Q: What is the target, and where does the binder sit?

A: It is an Activator of Hsp90 ATPase homolog 1-like protein from Ohtaekwangia. The site spans neighboring strands, their loops and an adjacent helix. All structures and outcomes here are computed predictions, untested by experiment.

Q: Here is the target sequence: MPEIRHLLGIIDPSGQKVFEALTANQDLVAWLTPTVQGQPFLNQMFKLEFGQETVDLKVTKHDNSSWVQWSCTGGEFEWLNTKVNFILEVNPQVTIVEFIHSDWQDSSRKFSEWSFNWALYLRSLKKYCESGTGSAYPNQMT

The starting minibinder, our first parent sequence, is: DEDEDIALFLDLDNPEKALIVLTAFVLWRYRRANPGASPEEIAEMRRRAEAEARRRLERLLRRRRQ

What do the binder swaps K17Y and F25W do?

A: They are predicted to destabilize the complex strongly. In the binder's second helix, K17 rested on target I11, and F25 on target L7, L8, G9 and I96. The mutant has no reliable pose. The larger rings may not fit, but neither can be singled out.

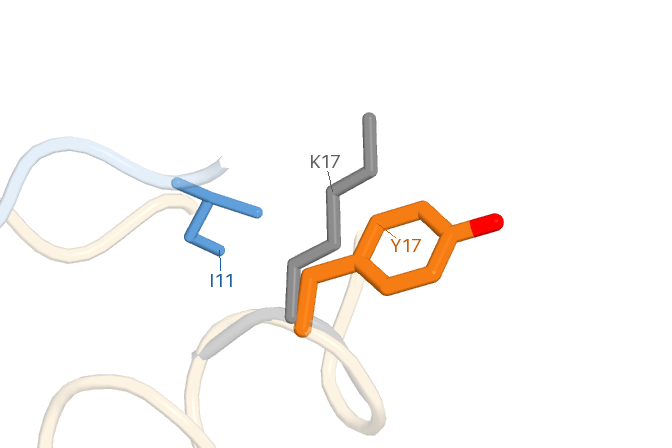
K17Y overlaid on the parent pose near I11, with the old side chain gray, the new one orange and target residues blue. Here and below, any dashes link polar atoms that lie close in one sampled model; the text counts only contacts that most of the models share.

Q: What about D5E with L27Y?

A: Predicted stability is essentially unchanged. D5, in the first helix, hydrogen-bonded to target H6, whereas the longer E5 only grazes target R5 and L7. Y27 brushes target N91, where L27 had no lasting contact.

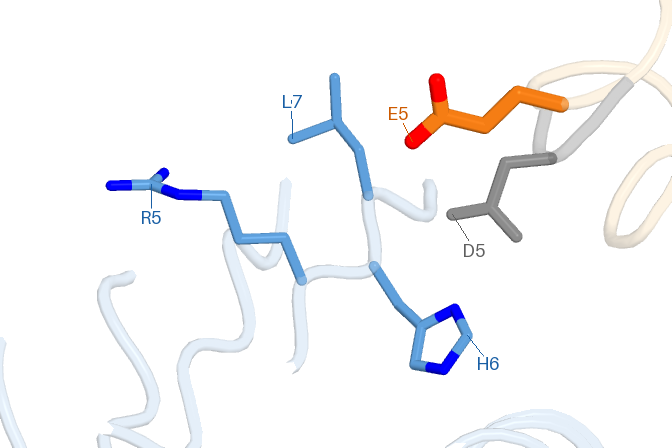
D5E beside target R5, H6 and L7.

Q: And V21F?

A: This swap is predicted to destabilize the complex. V21 lay against target I11, while the ring reaches target L8 and G9 instead. Binder W28 also loses contact with target E89, suggesting that the extra bulk disturbs the helix's seating.

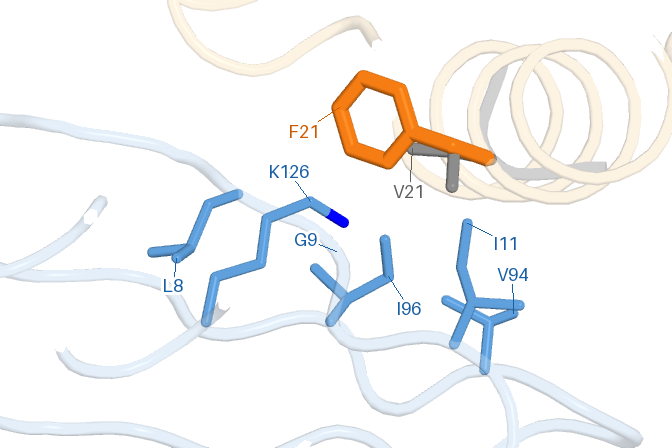
V21F among target L8, G9, I11, V94, I96 and K126.

Q: How does K17I with R32H fare?

A: The pair is predicted to destabilize the complex. I17 keeps target I11 and adds Q93 and V94, but the shorter, mostly neutral H32 loses arginine's salt bridge to target E98. The pose shifts, and binder D5 leaves target H6. Either swap could be responsible.

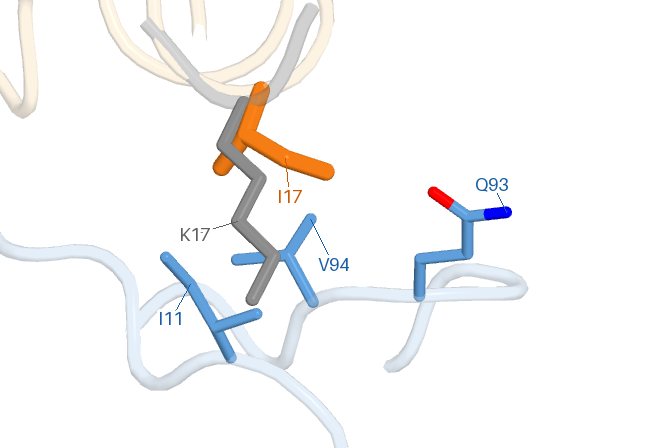
K17I near target I11, Q93 and V94, with the old binder overlaid on the new pose.

Q: What happens with D5T and A24N?

A: The complex is predicted to be about as stable as before. T5 touches target H6 without the hydrogen bond. N24, in the second helix, lies on target V94 and I96 just as alanine did.

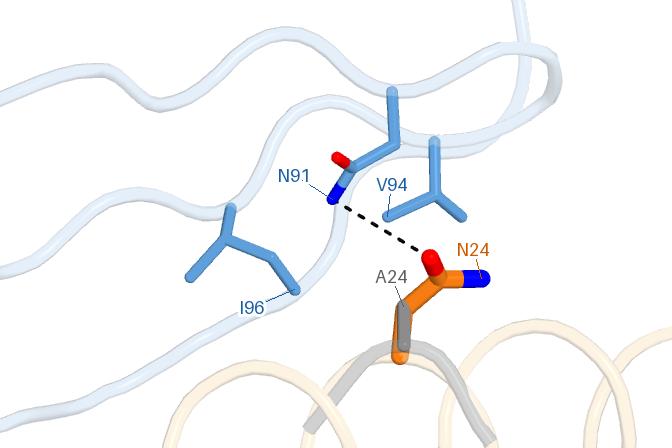
A24N beside target N91, V94 and I96.

Q: And D5A alone?

A: The prediction is neutral. Alanine gives up both the packing and the hydrogen bond to target H6, so these seem dispensable in this parent.

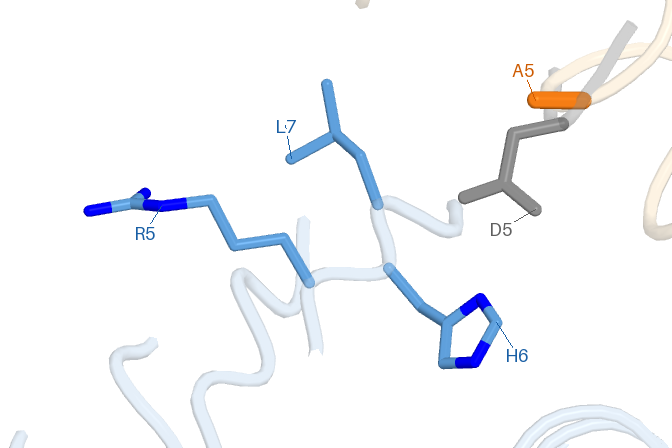
D5A near target R5, H6 and L7.

Q: What does A24W do?

A: It is predicted to stabilize the complex, and this mutant becomes the parent sequence. Alanine touched target V94 and I96; tryptophan spreads over N91, P92 and V94, plausibly burying more of that loop. The first helix's contacts change too: binder E2 and I6 meet target L7 and L8, respectively, while D5 leaves target H6.

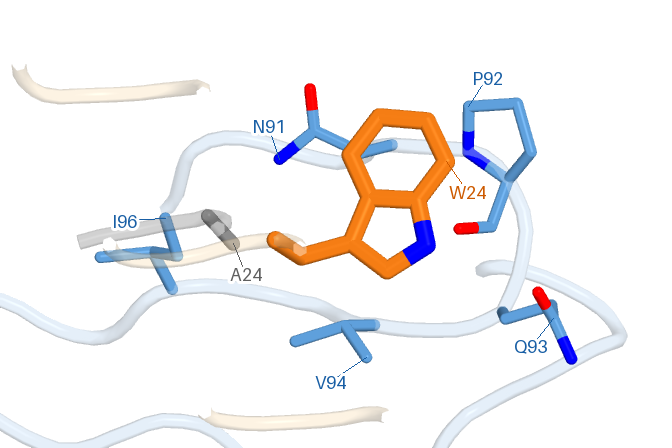
A24W with target N91, P92, Q93, V94 and I96.

Q: What about W24F?

A: Phenylalanine is predicted to destabilize the complex. It touches the same target residues, N91, P92 and V94, but its smaller ring probably covers them less fully. Binder W28 also loses a hydrogen bond to target E89.

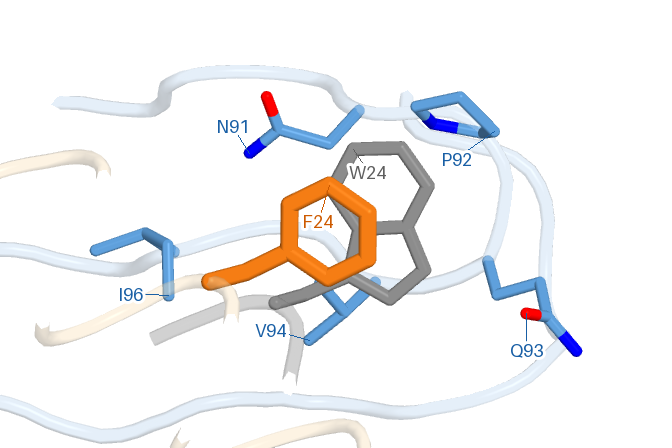
W24F with target N91, P92, Q93, V94 and I96.

Q: And W24A with Y30L?

A: Together they are predicted to destabilize the complex. A24 retreats from target N91 and P92 to V94 and I96. Binder position 30 has no stable target contact either way, so the lost tryptophan is the likelier cause.

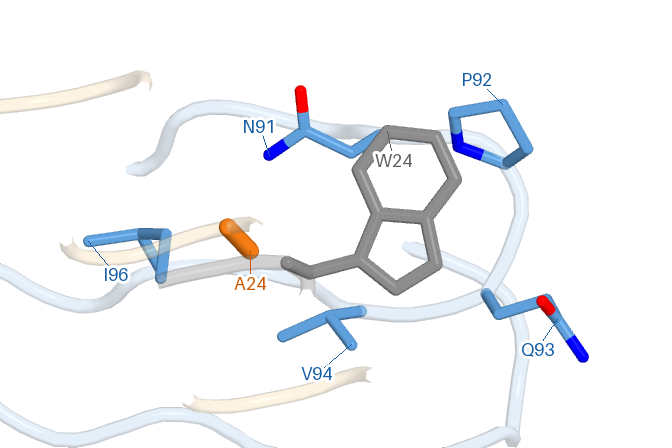
W24A with target N91, P92, Q93, V94 and I96.

Q: How does E2I fare?

A: Destabilization is predicted. E2, near the start of the first helix, leaned on target L7. Isoleucine, though more hydrophobic, finds no lasting partner, and binder I6 loses target L8.

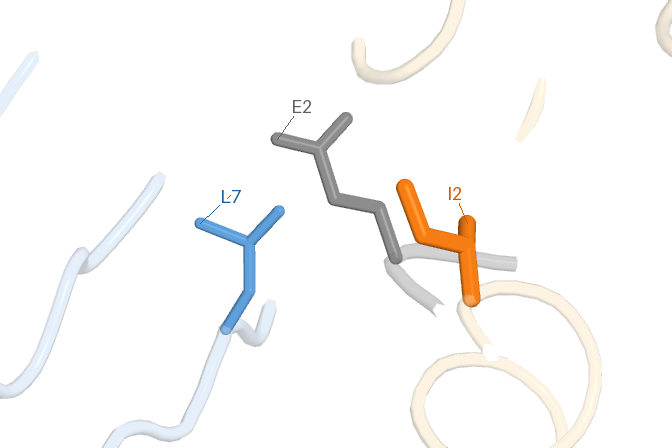
E2I near target L7.

Q: And D5M?

A: This is predicted to destabilize the complex severely. D5 touches target L7 in this parent, but with methionine no dependable pose emerges. The contacts do not explain so large an effect.

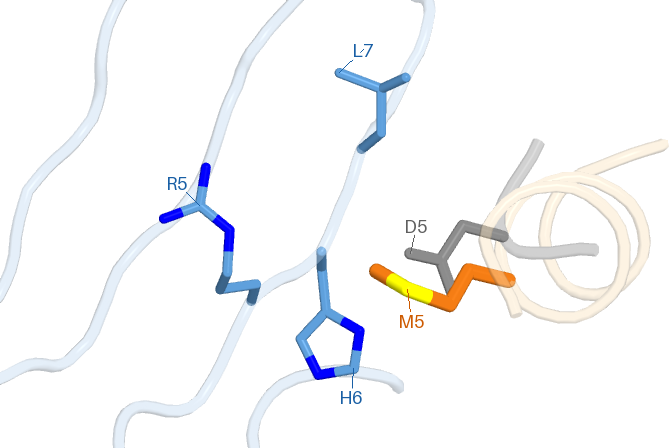
D5M near target R5, H6 and L7.

Q: What about E2R with D5E?

A: The predicted effect is destabilizing. Both positions lose target L7, although binder R32 regains its salt bridge to target E98. Reversing a charge near the helix's start may be unfavorable, but the swaps are not separated here.

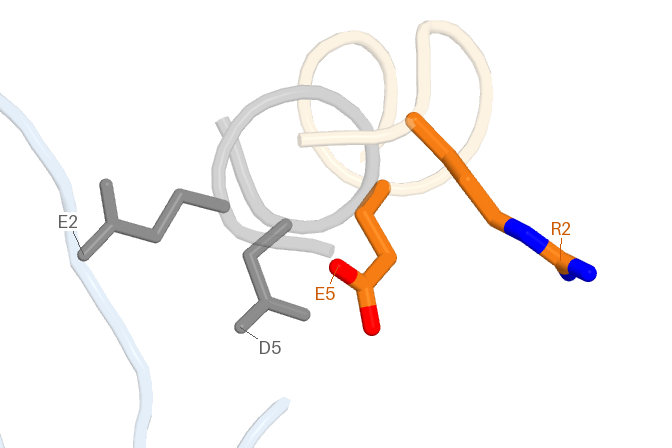
D5E and E2R, with the old binder overlaid on the new pose and no target residue close enough to draw.

Q: What do F25I and L27F do?

A: They are predicted to stabilize the complex, and both enter the parent sequence. F25 touched only target L7 in the outgoing parent; I25 meets L7 and L8, so a compact, branched side chain may suit this strand. Position 27 stays off the target. Binder W28 and R32 engage target E98, while E2 and I6 lose their contacts. Neither swap can take sole credit.

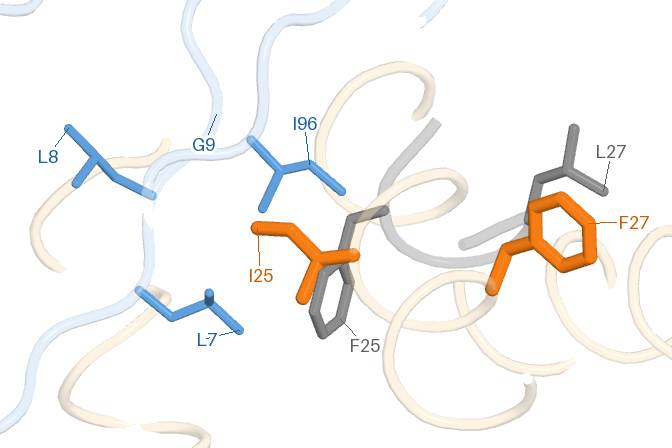
F25I and L27F, with target L7, L8, G9 and I96.

Q: And W24A with I25F?

A: The complex is predicted to be strongly destabilized. A24 gives up target N91 and P92, and F25 gives up target L8. Binder I20 also leaves target I11, and R31 loses its salt bridge to target E89. Weakening adjacent packing sites together may loosen the whole helix.

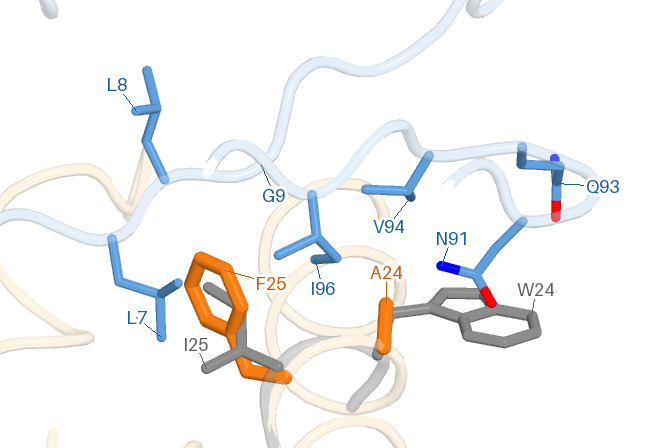
W24A and I25F, with target L7, L8, G9, N91, Q93, V94 and I96.

Q: What happens with the binder's L8Q and R29I?

A: This pair is predicted to stabilize the complex and is carried into the parent sequence. Both sit at the rim: position 8 skims target A119 and R123, and now H6, while position 29 still just brushes target L7. The gain may be indirect. Binder D5 now hydrogen-bonds to the backbone of target L7, I6 rests against that residue, and K17 forms a salt bridge with target D12.

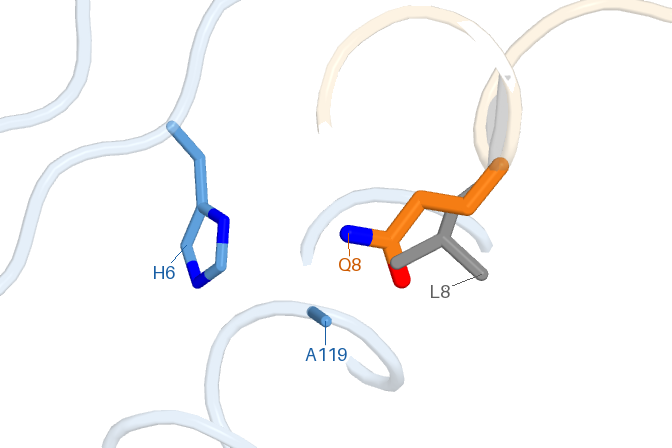
Binder L8Q near target H6 and A119.

Q: And K17L?

A: Leucine is predicted to destabilize the complex sharply. Lysine laid its chain on target I11 and paired its charge with target D12. Leucine keeps neither contact and the binder adopts a different pose, suggesting that lysine helps set its position.

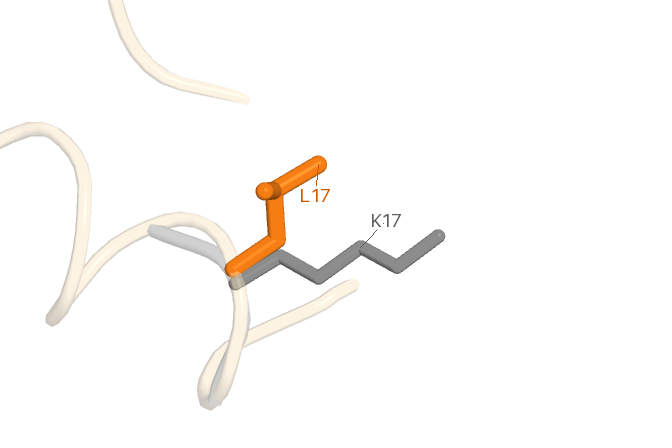
K17L, with the old binder overlaid on the new pose and no target residue close enough to draw.

Q: What about D5V with I20L?

A: These swaps are predicted to destabilize the complex. Valine cannot make aspartate's hydrogen bonds to target H6 and L7. In the second helix, L20 keeps target Q93 but trades I11 for V94, and binder K17 loses its bridge to target D12. Either swap may contribute.

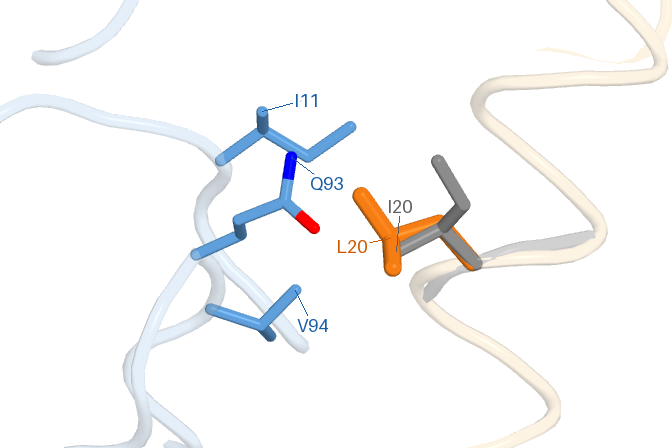
I20L beside target I11, Q93 and V94.

Q: And F9Q with I25Q?

A: Strong destabilization is predicted. F9, in the first helix, nestled among target H6, L8, A119, L122 and R123, while I25 covered target L7 and L8. The mutant has no trustworthy pose, probably because polar amides poorly replace this hydrophobic packing, though their separate effects are unknown.

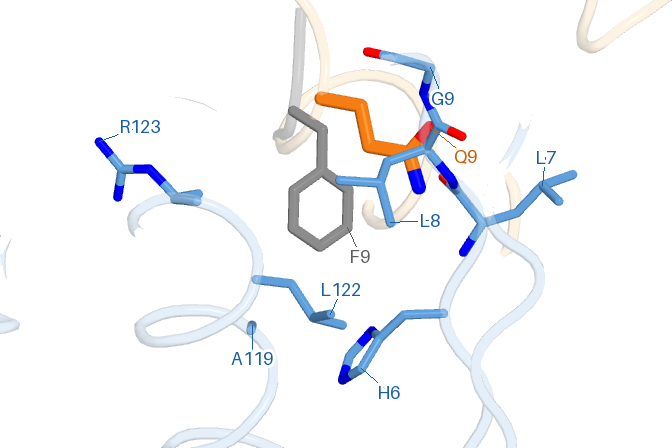
F9Q overlaid on the parent pose, with target H6, L7, L8, G9, A119, L122 and R123.

Q: Which design comes out best overall?

A: The one carrying L8Q, A24W, F25I, L27F and R29I, which has a confidently modelled interface and is predicted to form a far more stable complex than the start: DEDEDIAQFLDLDNPEKALIVLTWIVFWIYRRANPGASPEEIAEMRRRAEAEARRRLERLLRRRRQ

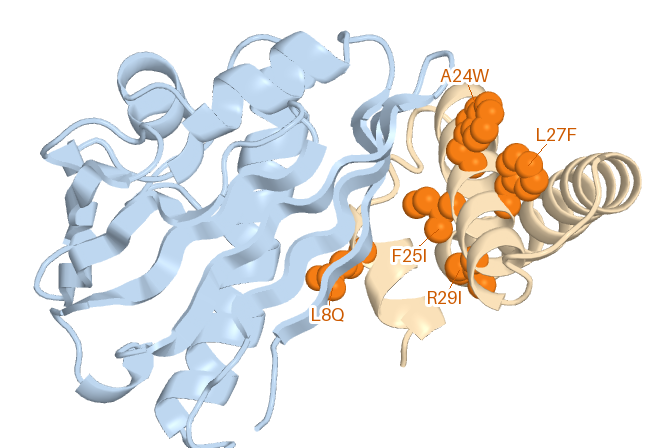
The whole final complex, with the target pale blue, the binder pale orange and side chains that differ from the start as orange spheres.

Q: What does this target want from a binder?

A: The predictions favor hydrophobic packing shaped to each patch. Binder position 24 prefers tryptophan, which covers target N91, P92 and V94 and hydrogen-bonds to the P92 backbone in the best design. Compact, branched residues suit binder positions 20, 21 and 25, along the target's stretch from L7 to I11. Binder F9 bridges the target's strand and helix, and W28 lies across target L7, E89, I96 and E98, although neither was swapped alone.

Around that core, the models favor positive binder residues facing target acids: K17 with D12, R31 with E89 and R32 with E98. Binder D5 supplies hydrogen bonds in the best design, but its importance seems to depend on the parent. The predictions argue against a smaller ring at 24, a bulky one at 21, glutamines at 9 and 25 together, and hydrophobic swaps such as E2I, D5M and K17L.